Designing a small helical binder for 14-3-3-like protein 16r

This site on the eukaryotic 14-3-3-like protein 16r poses a problem of mixed chemistry. Its largely helical surface sets isoleucine, leucine and phenylalanine side chains among polar and charged ones. A binder has to cover nonpolar surface while compensating any polar group it takes away from water.

The target sequence is: MRICKDIANTELAPTHPIRLGLALNFSVFHYEILNSPDRACNLAKQAFDEAIAELDTLGEESYKDSTLIMQLLRDNLTLWTSDMQDDNSEEIKEAAPKPDNE

The starting design, an 83-residue minibinder, is: SEADKIRRVLKRELAFIKRFVGDEELYNKLFEAIENLDVDKIIEILERELDELPDDEDSVIKRAILESFLEDMKELRKKLRSQ

Backbone model:
Amino acid sequence: MRICKDIANTELAPTHPIRLGLALNFSVFHYEILNSPDRACNLAKQAFDEAIAELDTLGEESYKDSTLIMQLLRDNLTLWTSDMQDDNSEEIKEAAPKPDNE
Amino acid sequence: SEADKIRRVLKRELAFIKRFVGDEELYNKLFEAIENLDVDKIIEILERELDELPDDEDSVIKRAILESFLEDMKELRKKLRSQ
């Protein structure tokens, strides 16, 4: 049973910057520390998709933080999915230099 | 190095605490422990902080943030001890 993230998920909307930020941190920890890239991607994708599905829960006071963190989740997903592909792929040369395009 | 990567990841979690918890003394204690990669000390600091939090609605967010970091630290300690 998941314990530490349950409080944020129960008490906060999917678009709340604290909920999004905890998900971001947890996904990065899995990717970088626990060497669990599949789980890291699933955690980031789940948090991003839940926020997209409930965009009407965005608060005016937290909108900037929430959208920034959603962008970071998306950027990490793009990067991590590319890293799991063949390194010599042409996608490296085709991408715009912005991390959020990939 | 592995140690440098761990410090970088933990400093990202610490930056989140700095932004949303805003406790300078806590930040400084954690920063020093992270620089030393003293995971047991990080856990001690977090457990003491959580133990001192009042049970009111103003503390719910801080509790969630600190508990999340604490869980990550316990997983890190487990990983390091299983080497």

The binder meets the target with its first and fourth helices. Every substitution below is in the binder, and each round starts from the best design so far. All structures and binding changes come from a computational model, and none is measured.

Round 1. From what the model says, leucine in place of Val9 with lysine in place of Phe16 likely diminishes binding greatly. In the starting design these first-helix residues cover separate patches of the target: Val9 lies against Val28, Phe29, Glu32 and Ile33, and Phe16 against Ile18, Gly21 and Leu22. The variant has no reliably predicted arrangement, so its contacts cannot be read. A charge on the nonpolar Phe16 patch is plausibly costly, but either substitution could be responsible.

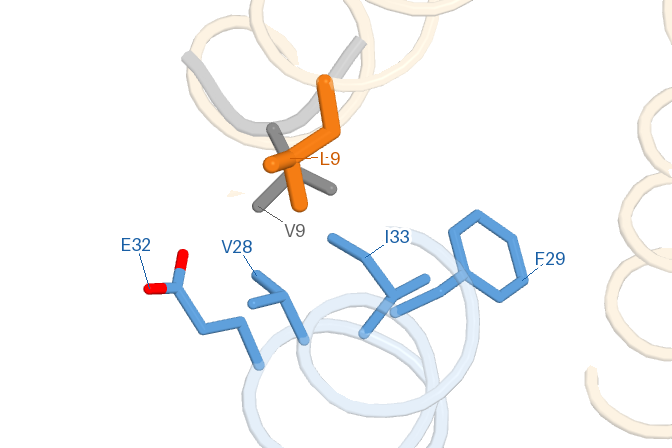
Leucine in place of Val9 beside the target's Val28, Phe29, Glu32 and Ile33, with the old side chain gray, the new one orange and target residues blue. Dashes in these pictures mark polar contacts in a single prediction; the text counts only contacts that most of the models share.

Round 2. This variant has tyrosine in place of Phe16, leucine in place of Ser68 and valine in place of Glu71; predicted affinity falls far below that of the best design so far. The binder shifts, and Tyr16 hydrogen-bonds to the target's backbone at Pro17 and Ile18. On the fourth helix, Leu68 trades a hydrogen bond to the target's Lys5 for contact with Ile3, Asp6, Ile7 and Phe26, while position 71 leaves the target's Cys4. The binder's Ile65 also slides off the target's Ile18, so the new contacts may come at the price of the original fit.

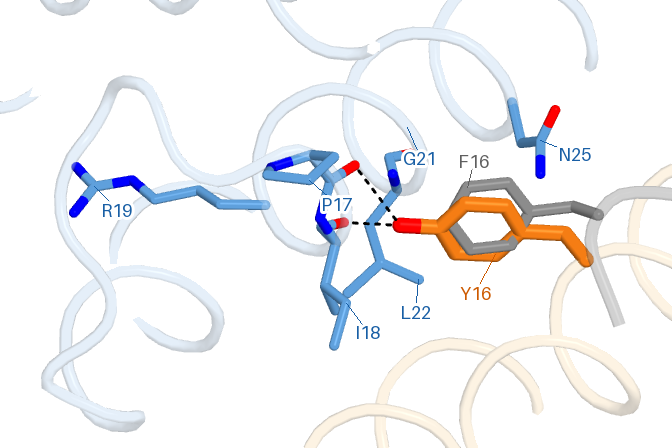
Tyrosine in place of Phe16, with the target's Pro17, Ile18, Gly21 and Leu22.

Round 3. With isoleucine in place of Glu13 and glutamate in place of Ile65, predicted binding is far worse than that of the best design so far. Ile13 keeps contact with the target's Asn25 and adds Phe29 as the binder moves. Position 65 leaves the target's Ile18 for Leu22, where a carboxylate against hydrocarbon would lose water without gaining a partner. That is a likely cost, though it is not tested alone.

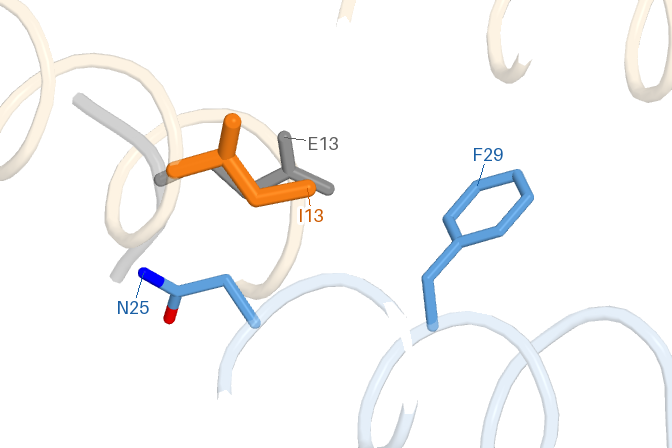
Isoleucine in place of Glu13, with the target's Asn25 and Phe29.

Round 4. Against the target, the variant with asparagine in place of Glu13 and alanine in place of Arg19 is predicted to perform far worse than the best design so far. Asn13 still touches the target's Asn25 and adds Phe26, but alanine cannot keep Arg19's salt bridge to the target's Asp65. The binder shifts, and its Ile61 and Ile65 both come off the target's Ile18. The bridge may help hold this end of the interface in position.

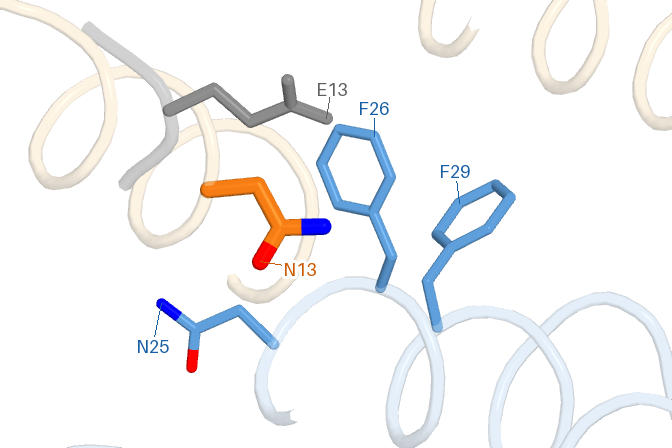
Asparagine in place of Glu13, with the target's Asn25, Phe26 and Phe29.

Round 5. A variant with lysine in place of Glu13, glutamine in place of Glu67 and lysine in place of Glu75 is modelled next, and its binding is judged worse. Lys13 moves from the target's Asn25 to Phe29, Gln67 settles against Cys4, and Lys75 moves from Phe29 to Leu34. Together the substitutions make the binder considerably more positive, which may suit it poorly near the target's Lys5 and Arg39.

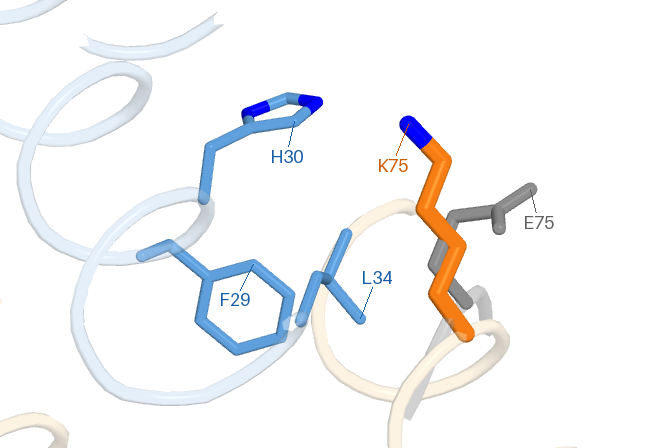
Lysine in place of Glu75, with the target's Phe29, His30 and Leu34.

Round 6. The model suggests that histidine in place of Lys5, isoleucine in place of Phe20 and tyrosine in place of Ile61 together weaken binding greatly. Originally the binder's Lys5 hydrogen-bonds to the backbone of the target's Glu32, Phe20 rests on Ile18, and Ile61 on Leu12 and Ile18. No dependable complex emerges for the variant. Reshaping both side chains around Ile18 could spoil their fit, but there are no new contacts to confirm it.

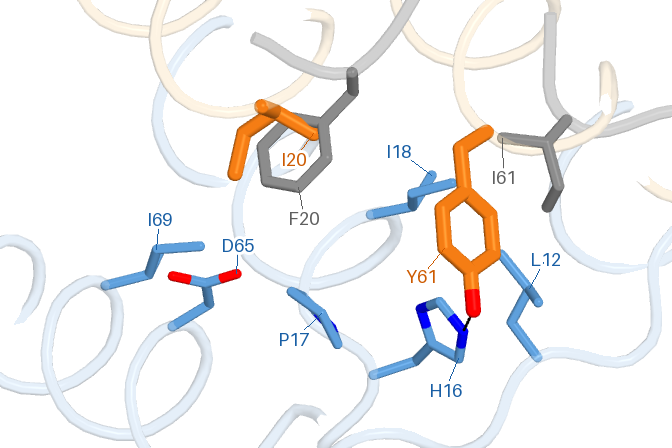
Tyrosine in place of Ile61 and isoleucine in place of Phe20, with the target's Leu12, His16, Pro17 and Ile18.

Round 7. This variant has histidine in place of Glu13 and methionine in place of Leu76; predicted affinity decreases relative to the best design so far. His13 only grazes the target's Asn25, whereas the flexible Met76 keeps Phe29 and reaches Ile33. Other contacts appear around the target's Val28 and Phe26. These gains do not explain the result, which leaves the change at position 13 as a suspect.

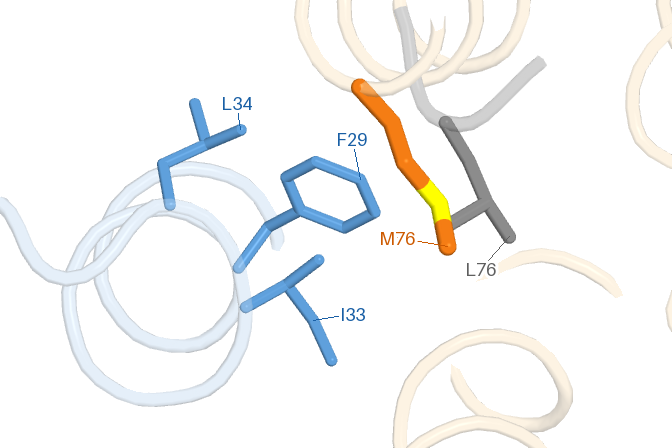
Methionine in place of Leu76, with the target's Phe29, Ile33 and Leu34.

Round 8. After putting valine in place of Lys5, leucine in place of Arg19 and phenylalanine in place of Ile65, modelled binding is far worse. Val5 loses the hydrogen bond to the backbone of the target's Glu32, and Leu19 loses the bridge to Asp65. Phe65 covers the target's Ile18 and Leu22, but the binder's Phe16 leaves Ile18. The added nonpolar contact apparently fails to repay these losses.

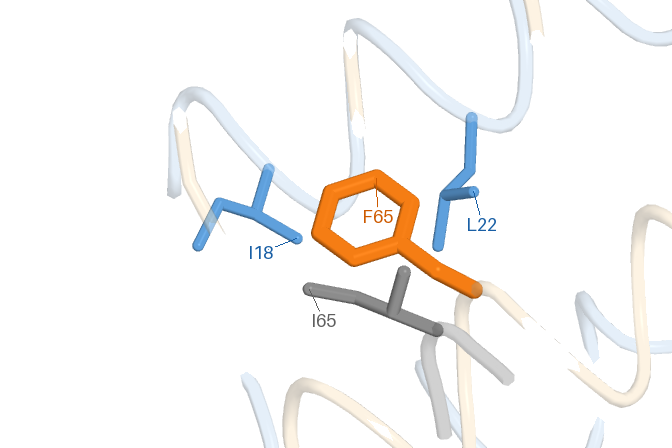
Phenylalanine in place of Ile65, with the target's Ile18 and Leu22.

Round 9. The variant with leucine in place of Ala64 and phenylalanine in place of Leu76 is predicted to perform on par with the best design so far. Where alanine touches the target's Ile7, Leu64 also reaches Cys4, Ala8 and Leu22. Phe76 adds the target's Ile33 to Phe29. There seems to be room for both, yet the wider contact brings no predicted gain, and the starting design stays.

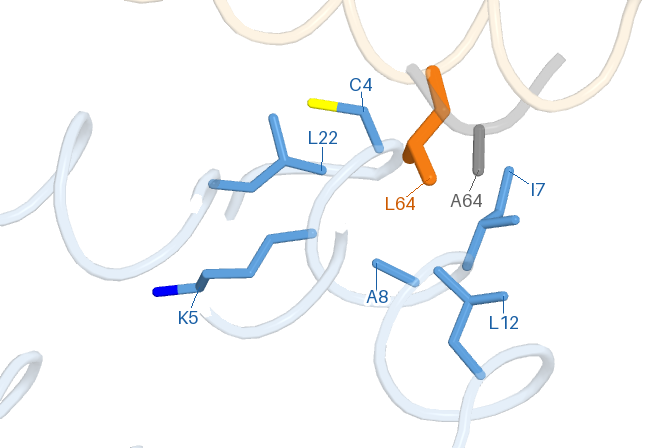
Leucine in place of Ala64, with the target's Cys4, Ile7, Ala8 and Leu22.

Round 10. With arginine in place of Val9, threonine in place of Ile61 and asparagine in place of Asp72, the model judges binding worse. Arg9 keeps the target's Val28, Phe29 and Ile33 but loses Glu32, forming no salt bridge. The smaller Thr61 retains Ile18 and gives up Leu12, while Asn72 adds Phe26 to Phe29. Making positions 9 and 61 polar probably serves their nonpolar partners poorly.

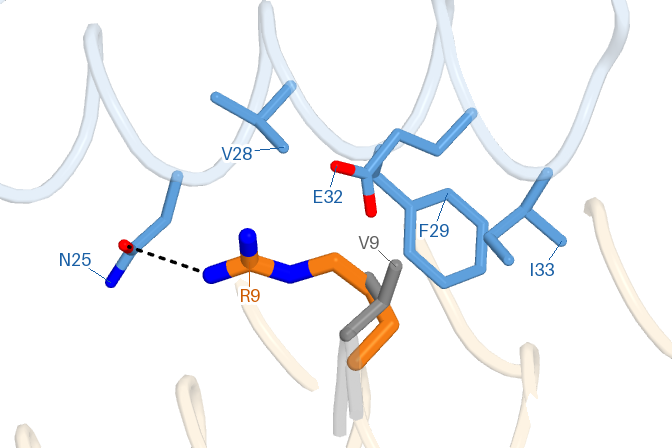
Arginine in place of Val9, with the target's Val28, Phe29, Glu32 and Ile33.

Round 11. According to the model, threonine in place of Arg19 with arginine in place of Leu76 likely diminishes binding greatly. Thr19 has no lasting contact, so the bridge to the target's Asp65 is gone again. Arg76 still lies on the target's Phe29, but brings a charge where leucine offers only hydrocarbon. Both could contribute, and a new hydrogen bond from the binder's Lys79 to the backbone of the target's Leu34 does not compensate.

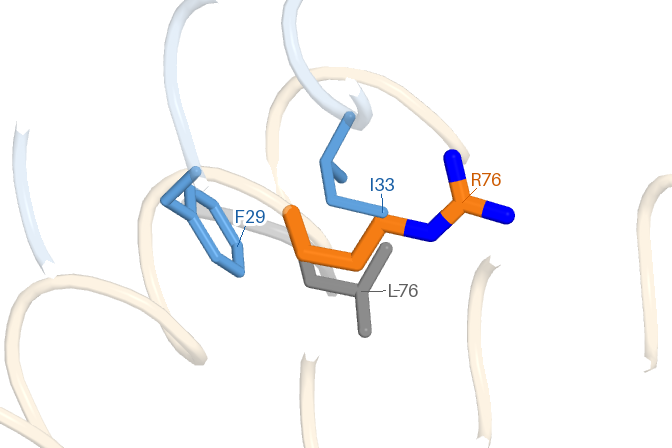
Arginine in place of Leu76, with the target's Phe29 and Ile33.

Round 12. This variant has asparagine in place of Lys5, tyrosine in place of Ile65 and tryptophan in place of Ser68; predicted affinity drops steeply. Asn5 loses the hydrogen bond to the backbone of the target's Glu32, and Tyr65 leaves Ile18 for Leu22. Trp68 spreads over the target's Cys4, Leu22, Ala23 and Phe26 but forfeits the hydrogen bond to its Lys5. As in round 2, bulk at position 68 accompanies a lost Ile18 contact, hinting at crowding.

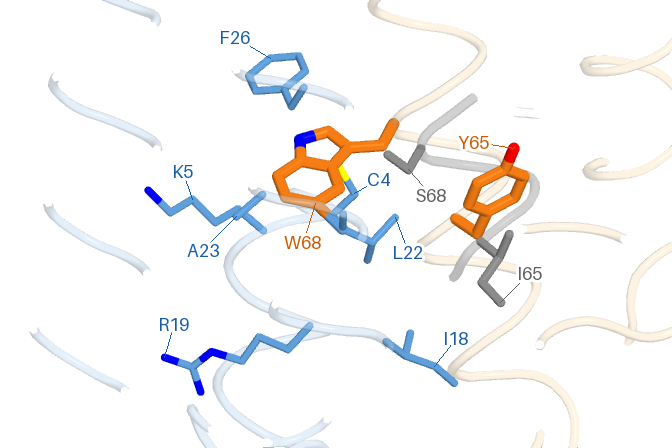
Tryptophan in place of Ser68 and tyrosine in place of Ile65, with the target's Cys4, Ile18, Leu22, Ala23 and Phe26.

Round 13. With leucine in place of both Val9 and Ile61, predicted binding is far worse than that of the best design so far. The model cannot place this variant with confidence. Both substitutions stay nonpolar, but they move the side chain's branch point outward, which may alter the fit against the target's Phe29 and Ile33 or its Leu12 and Ile18. Leu9 is shared with round 1, though it is never tested alone.

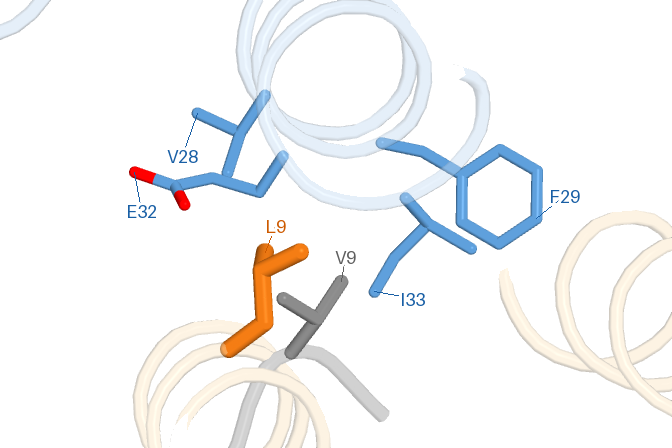
Leucine in place of Val9, with the target's Val28, Phe29, Glu32 and Ile33.

Round 14. Against the target, the variant with methionine in place of Arg19 and phenylalanine in place of Leu76 is expected to perform worse. Phe76 covers the target's Phe29 and Ile33, as it does in the neutral round 9. Met19 has much of arginine's length but no charge to pair with the target's Asp65, so the missing bridge is the likelier cause.

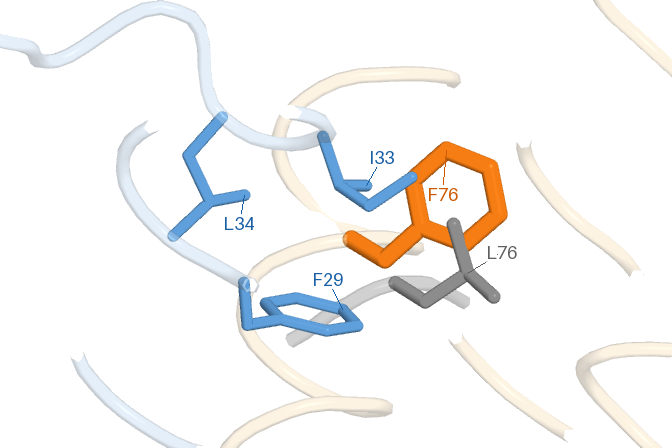
Phenylalanine in place of Leu76, with the target's Phe29, Ile33 and Leu34.

Round 15. A variant with tyrosine in place of Phe20 and valine in place of Ala64 is modelled, and its binding is judged better. Tyr20 keeps its ring on the target's Ile18, adds Pro17 and hydrogen-bonds to Asp65. Val64 stays on the target's Ile7 with a little more nonpolar bulk. A hydroxyl that finds a partner without displacing its ring is an attractive explanation, though valine may share the credit. Both substitutions carry forward into the new best design so far.

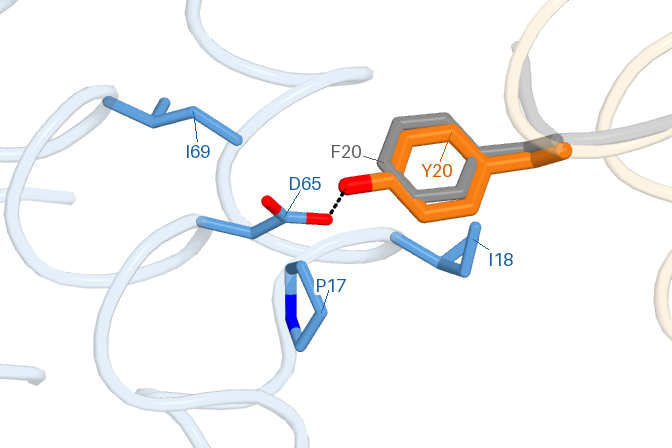
Tyrosine in place of Phe20, with the target's Pro17, Ile18 and Asp65.

Round 16. From what the model says, glutamine in place of Glu13, histidine in place of Phe16 and lysine in place of Glu75 likely diminish binding. Gln13 keeps the target's Asn25, and His16 keeps Ile18, Gly21 and Leu22, though with a more polar ring. Lys75 leaves the target's Phe29 and retains Leu34. Elsewhere the binder's Tyr20 loses the target's Pro17, and its Ser68 and Glu71 lose their polar links to the target's Lys5. The cost may be spread across these changes.

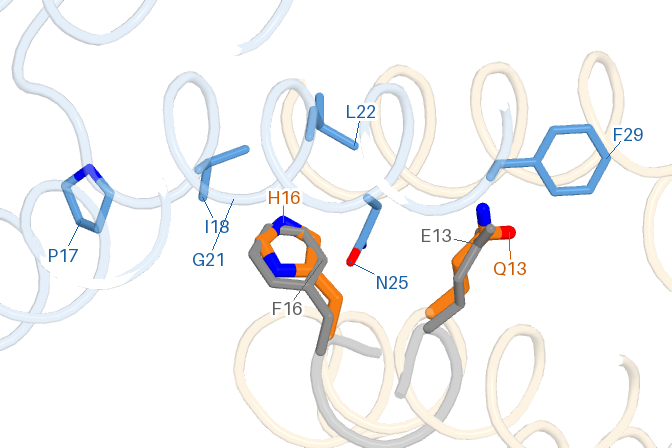
Histidine in place of Phe16 and glutamine in place of Glu13, with the target's Ile18, Gly21, Leu22 and Asn25.

Round 17. This variant has glycine in place of Ser68 and methionine in place of Asp72; predicted affinity decreases relative to the best design so far. Met72 extends across the target's Asn25, Phe26 and Phe29. However, the target's Lys5 loses its hydrogen bond with Ser68 and its salt bridges with the binder's Asp72 and Glu71. Glycine offers almost no contact in return and tends to destabilize a helix.

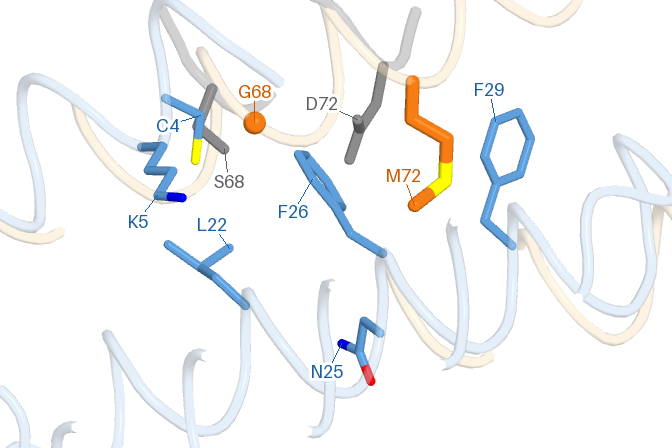
Methionine in place of Asp72 and glycine in place of Ser68, with the target's Lys5, Asn25, Phe26 and Phe29.

Round 18. With glutamine in place of Glu71, methionine in place of Asp72 and phenylalanine in place of Lys79, predicted binding is better than that of the best design so far. The binder shifts and gives up its bridges to the target's Lys5. Gln71 now lies on the target's Cys4 and Phe26, Met72 on Phe26 and Phe29, and Phe79 moves from Ile33 to Leu34. The binder's Val64 gains the target's Leu12, and its Ser68 gains Leu22. Uncharged side chains plausibly suit this nonpolar stretch, but Met72 also appears in round 17, so the credit belongs to the combination. All three carry forward.

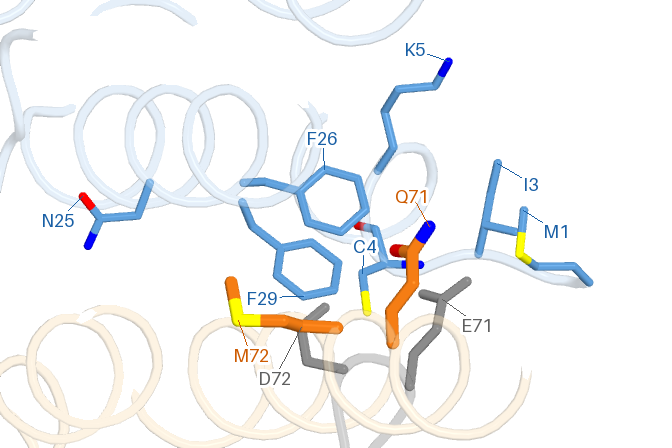
Glutamine in place of Glu71 and methionine in place of Asp72, with the target's Cys4, Lys5, Phe26 and Phe29.

Round 19. The variant with alanine in place of Ile6, tyrosine in place of Arg19 and arginine in place of Glu67 is predicted to perform on par with the best design so far. Ala6 nearly loses the target's Ile33, while Arg67 keeps Ile7 and removes a like-charge approach to Glu11, so these effects may cancel. Arg19 has by now no stable target contact, which could explain why replacing it is tolerated here. None of these substitutions is kept.

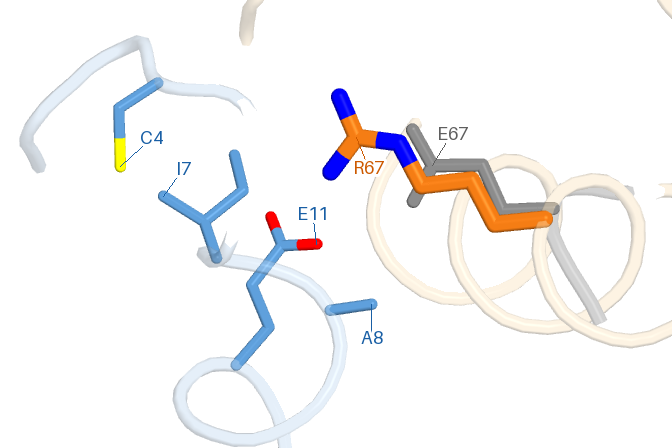
Arginine in place of Glu67, with the target's Cys4, Ile7, Ala8 and Glu11.

The best design overall comes from round 18 and carries Tyr20, Val64, Gln71, Met72 and Phe79. Its interface is modelled with confidence, and it is predicted to bind far better than the starting design.

Its sequence is: SEADKIRRVLKRELAFIKRYVGDEELYNKLFEAIENLDVDKIIEILERELDELPDDEDSVIKRVILESFLQMMKELRKFLRSQ

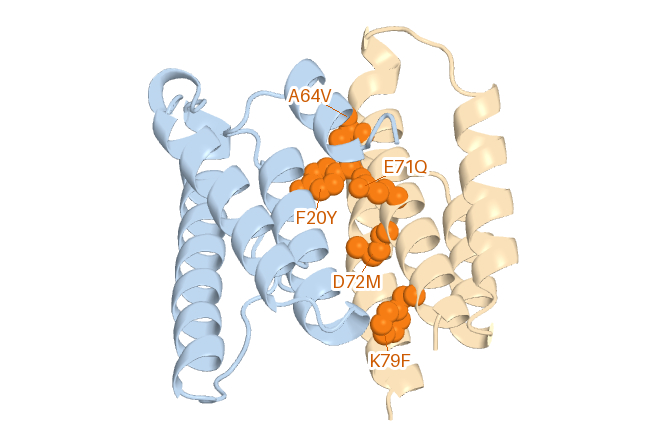
The final complex, with the target pale blue, the binder pale orange and the side chains that differ from the start as orange spheres.

The predictions favor nonpolar cover of two regions of the target. Around its Leu12, Ile18, Gly21 and Leu22, they favor binder aromatics at 16 and 20, isoleucines at 61 and 65, and a modest valine at 64. Tyr20's hydrogen bond to the target's Asp65 is absent from the final model, so its ring contact is the more lasting feature. Around the target's Phe26, Phe29, Ile33 and Leu34, they favor the binder's Val9 and Leu76, with Gln71, Met72 and Phe79 taken together.

They also favor keeping polar residues that have partners. In the final model the binder's Glu75 pairs with the target's His30 and Arg39, and its Arg63 with the target's Glu11. The binder's Arg19 appears valuable for as long as it reaches the target's Asp65.

The predictions disfavor leucine at 9, a more polar residue at 16, a charge at 65 or 76, lysine at 75, and either bulk or glycine in place of Ser68. Every variant that replaces the binder's Lys5 or Glu13 also fares worse. Since substitutions always come in groups, each of these preferences is an inference, but together they favor side chains that fit their patch over those that simply touch more of the target.